# Varying a minibinder against a Polaribacter DUF4440 protein

The starting design was a 79-residue minibinder that laid its first helix across a DUF4440 domain-containing protein from Polaribacter. All structures and outcomes here are model predictions, and experiments might show something different.

Target sequence: MNSFLKPFEKSYLYKIVFVFIMFVYSLFTNAQVDKNSEIYKVLKANDSIIFDRAFNNCEVDKLELIIADDIEFYHDIVGVQNREEFINAVKNNICSNPGTYTRKLVENSLEVHQLKNNGTIYGAIQKGKHDFYVKENNKIRKTGTAQFTHLWILENEKWKLKRVLSFDHKNAKE

Starting binder: QVDLDAMSPDMLIFYFLFFGNGGGLPPEEALARALRFRRAMERKGLEDTATYRHLRRVIRRYARLLSRREVEEAYREAR

In silico complex, binder last:
């Protein structure tokens, strides 16, 4: 009288196991790259060069090392900028008062997805969220947040930022 | 044609910082654009900001490149 798994219950068990296997498989099939991978680390370091060094610290020459010649920035608020327009906005407006306007990557928001052609990596999609701040009268205030998607391309064995999509800009509420 | 008056104060500043240079525009058109930004910032009470002070410097720079008549036309255009 202790048959806990009858033939009919065994059929349900196979279905449950199959669903579990498909669920577990789905967790592995479309993951972003591992955060400990070289590509993740390199592109996170490049994000820091653009925003922590060039944008925040006004080391504007750092942009020229990393952005592609034909870079385009697509913003939901600002519109479309080419390379020269973006460099000039950082140099002449953001950095007209160094330290006043800053950007911070939202912790743990960064994802990297490889782009391959015939098994060879040619680029990457880097996406995440970032916050913007203003410093007025020695007080720092968050002004907004946005989502971003960055297209990186390997050009002559160097990662170049080729396309920027910045969207879903939201005002900070205090 | 972007409605600057409809933007929040923080969005107006962000928009100016990225698009306010007049990027490649003739000086008269660049001045008219800068004057529209100044008026919008004034309507939002942003006169005591680093961005507004920078915008005033931008306006002076463009005005120095222009004749009196060209400056008057830029003011007329900005209305």
């Amino acid at each position: 009288m202790n048959s806990f798994l009858k033939p009919f219950e065994k059929s349900y068990l196979y279905k449950i196991v199959f669903v579990f296997i498909m669920f577990v498989y789905s967790l592995f099939t479309n993951a972003q790259v591992d955060k400990n991978s070289e590509i993740y680390k390199v592109l996170k370091a490049n994000d820091s060069i653009i925003f922590d060094r060039a944008f925040n610290n006004c080391e504007v020459d750092k942009l020229e090392l990393i952005i592609a010649d034909d870079i385009e920035f697509y913003h939901d608020i600002v519109g479309v900028q080419n390379r020269e327009e973006f460099i000039n906005a950082v140099k002449n407006n953001i950095c007209s008062n160094p330290g006043t306007y800053t950007r911070k990557l939202v912790e743990n928001s960064l994802e990297v997805h490889q782009l391959k052609n015939n098994g060879t990596i040619y680029g990457a999609i880097q996406k995440g969220k970032h916050d913007f701040y203003v410093k007025e009268n020695n007080k720092i205030r968050k002004t907004g947040t946005a989502q971003f998607t960055h297209l990186w391309i390997l050009e002559n064995e160097k990662w170049k930022l080729k396309r920027v999509l910045s969207f879903d800009h939201k005002n900070a509420k205090e | 044609q972007v409605d600057l008056d409809a933007m929040s104060p923080d969005m107006l500043i962000f928009y100016f910082l990225f698009f306010g240079n007049g990027g490649g525009l003739p000086p008269e058109e660049a001045l008219a654009r800068a004057l529209r930004f100044r008026r919008a910032m004034e309507r939002k009470g942003l006169e005591d900001t680093a961005t507004y002070r920078h915008l005033r410097r931008v306006i002076r720079r463009y005005a120095r490149l222009l004749s009196r008549r060209e400056v008057e036309e830029a003011y007329r255009e900005a209305r």

On that helix, Leu17 and Phe18 met a hydrophobic patch formed by target Phe55, Ile94 and Tyr101, while Tyr15 and Phe19 leaned on target Val78. Binder Asp10 formed a salt bridge with target Arg141. From the third helix, Thr51 and His54 hydrogen-bonded to target Tyr101 and Asn93, respectively.

Each round mutated the best design so far, called the parent.

## Round 1: M11Y

Met11, on the first helix, rested against target Ile77 and Asn171. Consider M11Y, which tended to leave predicted binding alone. The tyrosine kept Ile77 and traded Asn171 for target His169, apparently an even exchange. The parent stayed.

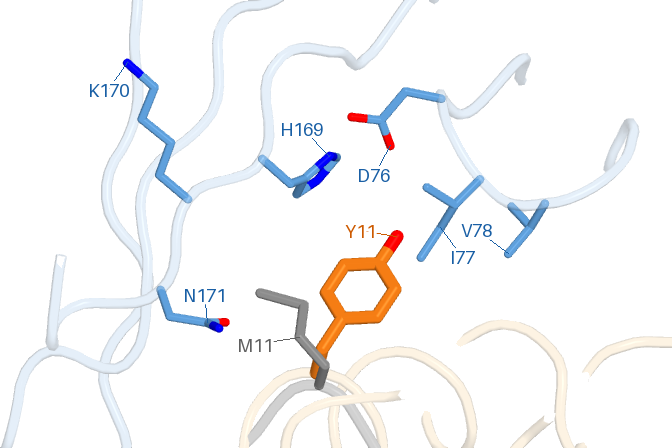
M11Y near target Ile77, His169 and Asn171, with the old side chain gray, the new one orange and target residues blue. Throughout, dashed lines are the polar contacts of just the one model drawn; the text goes by what most predictions agree on, which may be fewer bonds.

## Round 2: I13Y and F16Q

In the first helix, Ile13 grazed target Tyr101 and Phe16 grazed target Asn93. With I13Y and F16Q, predicted binding went down sharply, and both were dropped. The variant could not be placed reliably, and such light original contacts do not explain the loss.

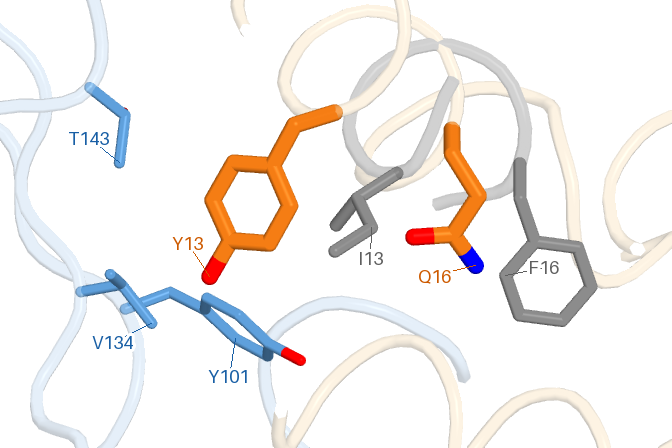
I13Y and F16Q, with target Tyr101, Val134 and Thr143.

## Round 3: M11E

M11E put a negative charge where methionine had touched target Ile77 and Asn171. It was expected to leave binding as it was, and was not kept. Glutamate retained only Asn171, suggesting that this position's contact with Ile77 mattered little.

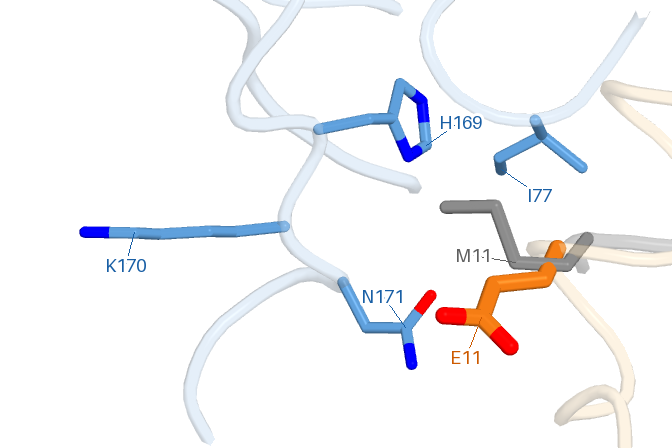
M11E beside target Ile77 and Asn171.

## Round 4: F19Y, T49D and A50I

Binder Phe19 lay against target Val78, Gly79 and Gln81. Loop residue Thr49 brushed target Glu136, and third-helix Ala50 met target Asn97. The computed verdict on F19Y, T49D and A50I was much worse binding, so the parent stood. No dependable complex emerged. Aspartate may have repelled Glu136, or isoleucine crowded Asn97, but neither was tested alone.

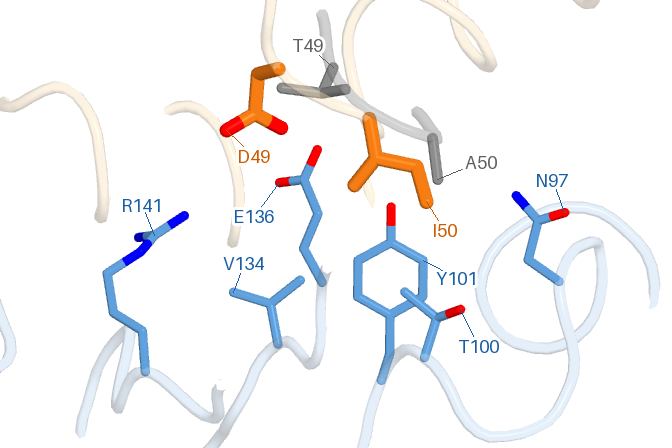
A50I and T49D, with target Asn97, Thr100 and Glu136.

## Round 5: F19H and T51L

F19H replaced the ring lying along target Val78, Gly79 and Gln81, and T51L replaced the threonine bonded to target Tyr101. The predicted outcome was a loss of binding, and neither was kept. The variant's placement was uncertain. Polar histidine might suit Val78 less well, though leucine could also have been responsible.

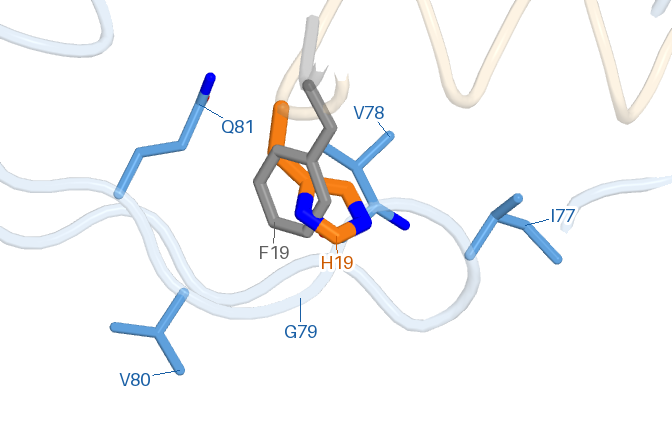
F19H overlaid on the parent's pose, near target Val78, Gly79 and Gln81.

## Round 6: F16V, F18V and N21I

Binder Phe18 contacted target Phe55, Gln81 and Ile94. Binder Phe16 skimmed target Asn93, to which loop residue Asn21 hydrogen-bonded. F16V, F18V and N21I made modelled binding weaker and were discarded. No trustworthy arrangement was found. Valine is short and a poor helix former, so both packing and the helix may have suffered.

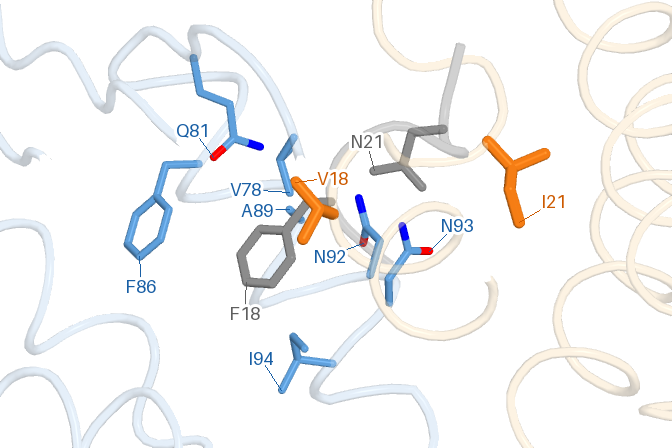
F18V and N21I overlaid on the parent's pose, near target Gln81, Asn93 and Ile94.

## Round 7: F18A and F19I

Binder Phe18 and Phe19 together covered target Phe55, Val78, Gly79, Gln81 and Ile94. Consider F18A with F19I, which greatly worsened predicted binding and left the parent in place. The bound structure was unclear, but removing both rings probably sacrificed too much hydrophobic surface.

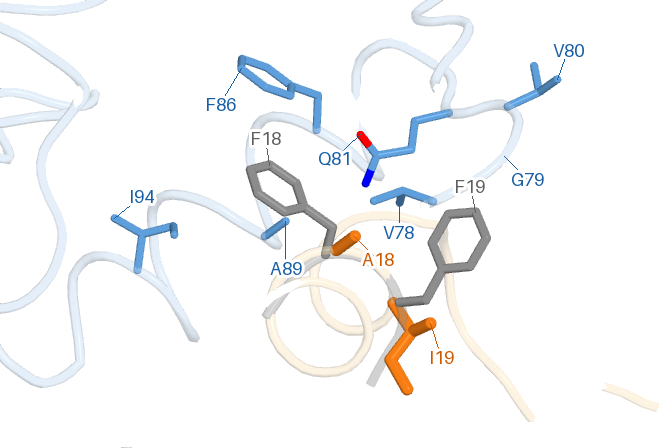
F18A and F19I overlaid on the parent's pose, near target Val78, Gln81 and Ile94.

## Round 8: G23V

Gly23, in the loop after the first helix, had no lasting contact with the target. With G23V, predicted binding went up, and this variant became the parent. Valine reached target Glu84, Glu85 and Asn88, likely extending the interface by lying against the carbon portions of these polar helix residues.

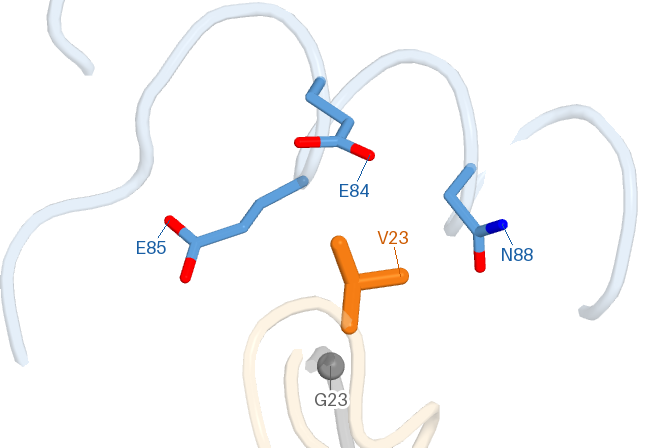
G23V beside target Glu84, Glu85 and Asn88.

## Round 9: M11S, F14W and T51A

In this parent, Met11 touched target Ile77, first-helix Phe14 touched target Phe132, and Thr51 hydrogen-bonded to target Tyr101. M11S, F14W and T51A were expected to improve binding, and all were carried forward.

Binder Trp14 spread across target Phe55, Ile94, Tyr101 and Phe132 and hydrogen-bonded to Thr143. Binder Ser11 bonded to target Asn171, and Ala51 held Tyr101 through a backbone hydrogen bond, although Phe16 lost one to target Asn93. Tryptophan's broad ring and NH donor plausibly helped, but no variant isolated their contribution.

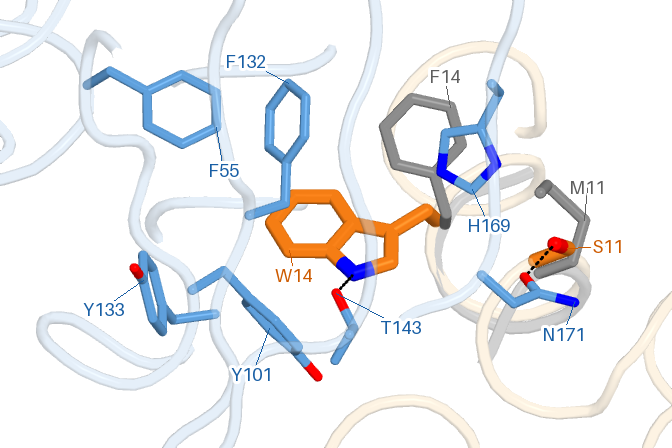
F14W and M11S, with target Phe55, Tyr101, Phe132, Thr143 and Asn171.

## Round 10: L17F

Binder Leu17 nestled among target Asn93, Ile94 and Tyr101, with a backbone hydrogen bond to Asn93. The computed outcome of L17F was a loss of binding, so leucine stayed. Phenylalanine kept the same partners. Binder Ile13 and His54 gained contacts with target Tyr101 and Ser96, while binder Asn21 lost its hydrogen bond to target Asn88. The larger ring may have shifted the fit, though the contacts give no clear explanation.

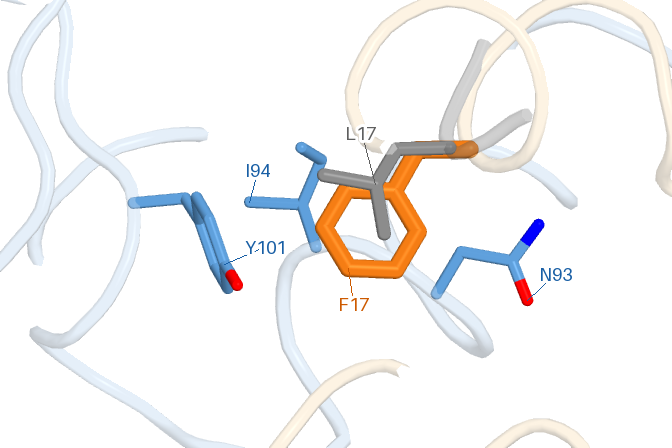
L17F among target Asn93, Ile94 and Tyr101.

## Round 11: F18W

Binder Phe18 now touched target Phe55 and made a backbone hydrogen bond to Gln81. F18W made predicted binding little different and was not adopted. Tryptophan preserved both interactions and added target Phe73, Phe86, Ala89 and Val90. The pocket seemed to have room for more bulk without rewarding it.

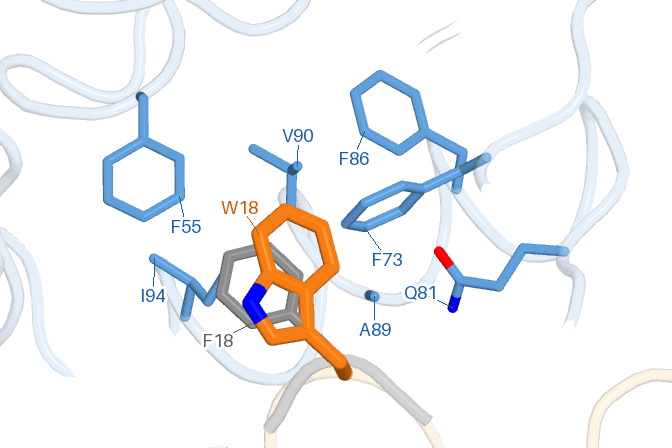
F18W among target Phe55, Phe73, Phe86, Ala89 and Val90.

## Round 12: D10H and W14D

Binder Asp10 paired with target Arg141 and touched Thr143, while binder Trp14 covered the patch around target Phe55 and Phe132. For D10H with W14D, the predicted verdict was far weaker binding, and the parent stood. No reliable complex resulted. The pair probably broke the salt bridge and pushed a charge into hydrophobic surroundings, costs that cannot be separated here.

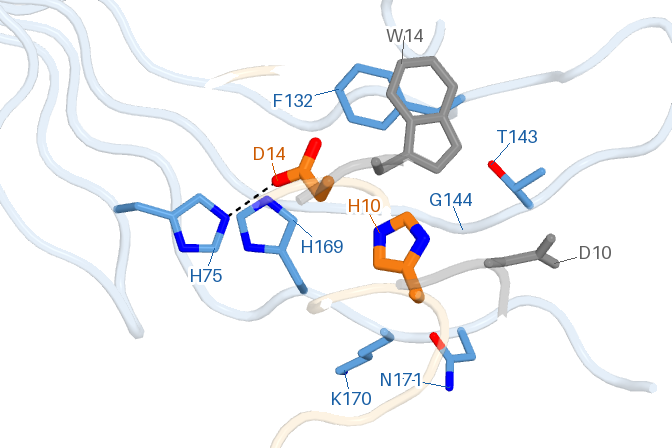
W14D and D10H, with target His75, Phe132 and Thr143.

## Round 13: Y15L, F18W and N21Q

Binder Tyr15 leaned on target Val78 and Phe18 on target Phe55, while Asn21 hydrogen-bonded to target Asn88 and the Glu85 backbone. Consider Y15L, F18W and N21Q, which together worsened modelled binding and were set aside.

Leu15 added target Ile77, Trp18 filled its pocket as before, and Gln21 moved to target Ala89 and Asn93. Since F18W alone was neutral, the lost tyrosine ring or the rerouted hydrogen bonds seemed likelier causes.

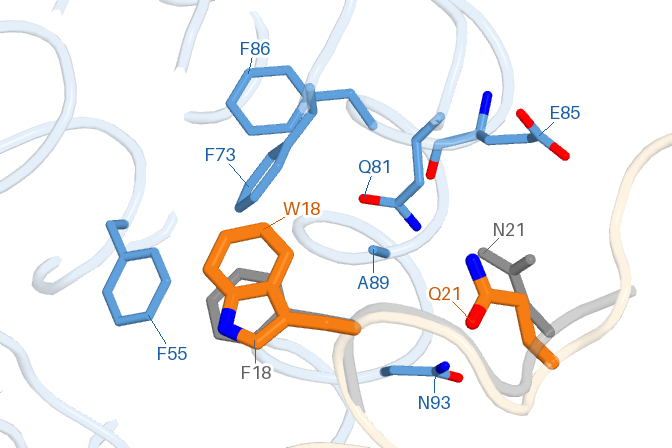
F18W and N21Q, with target Phe55, Glu85, Ala89 and Asn93.

## Round 14: I13V and F19Y

Binder Ile13 only just reached target Tyr101, and Phe19 sat against target His75, Val78 and Gln81. With I13V and F19Y, predicted binding stayed put, as did the parent. Both positions kept their contacts. The added hydroxyl appeared tolerable, which pointed to T49D or A50I as the trouble in round 4, albeit on a different parent.

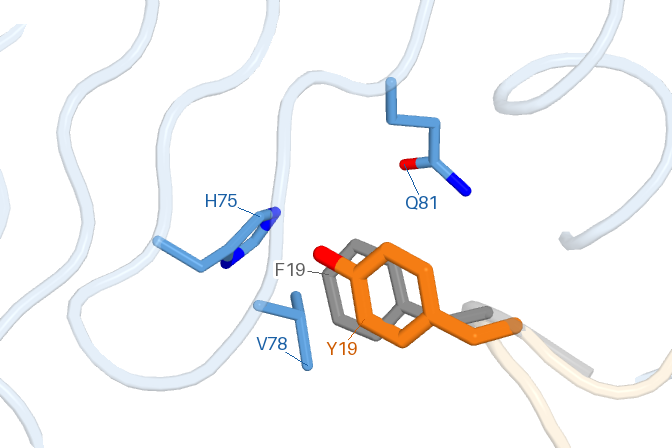
F19Y beside target His75, Val78 and Gln81.

## Round 15: L17P, N21L and A50L

Binder Leu17 contacted target Asn93, Ile94 and Tyr101, Asn21 bonded to target Glu85 and Asn88, and Ala50 brushed target Asn97 and Tyr101. L17P, N21L and A50L were expected to weaken binding greatly and were dropped.

Leu50 reached target Thr100, but Pro17 lost Ile94 and Leu21 had no consistent partner. Binder Val23 also slipped off target Glu84 and Asn88. Proline may have strained the helix, while leucine could not replace asparagine's side-chain hydrogen bonding.

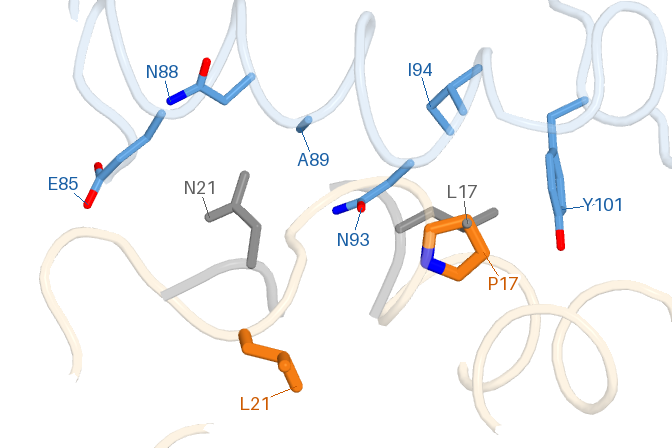
L17P and N21L, with target Glu85, Asn88, Asn93, Ile94 and Tyr101.

## Round 16: F18M and V23Y

Binder Phe18 touched target Phe55, and Val23 lay along target Glu84, Glu85 and Asn88. F18M and V23Y made predicted binding stronger, and both were kept.

Met18 retained Phe55 and the backbone bond to target Gln81 while adding target Phe86 and Ile94. Tyr23 kept valine's partners, and binder Ile13 settled against target Tyr101. Flexible methionine may have fitted the pocket better, or tyrosine may have covered the polar helix more fully.

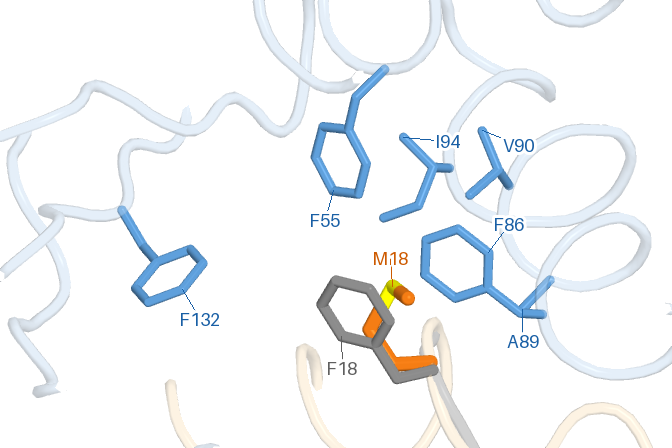
F18M among target Phe55, Phe86 and Ile94.

## The resulting design: M11S, F14W, F18M, G23Y and T51A

Round 16 gave the best design overall, predicted to bind far better than the start, with a confidently modelled interface.

Final binder: QVDLDAMSPDSLIWYFLMFGNGYGLPPEEALARALRFRRAMERKGLEDTAAYRHLRRVIRRYARLLSRREVEEAYREAR

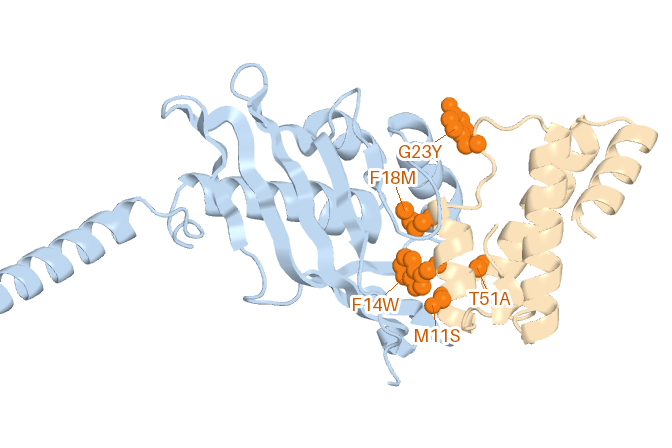
The whole final complex, with the target pale blue, the binder pale orange and side chains that differ from the start as orange spheres.

## What this target wants from a binder

The predictions favored a helix presenting large hydrophobic side chains to target Phe55, Phe86, Ile94, Tyr101 and Phe132. The best combination had tryptophan at binder position 14, leucine at 17 and methionine at 18. Beside these, it kept Tyr15 and Phe19 against target Val78, and tyrosine also served at 19. Position 11 was permissive.

Around that core, the favored designs kept polar anchors: binder Asp10 with target Arg141, Asn21 with target Asn88, and His54 with target Asn92 and Asn93. They also placed valine or tyrosine at binder position 23, against the target helix carrying Glu84, Glu85 and Asn88.

The predictions argued against phenylalanine at binder position 17. Other warnings came only from combined mutations and are less certain: avoid charge at 14, proline at 17, small side chains at 18 and bulk at 50, and be wary of replacing Asp10, Phe16 or Asn21.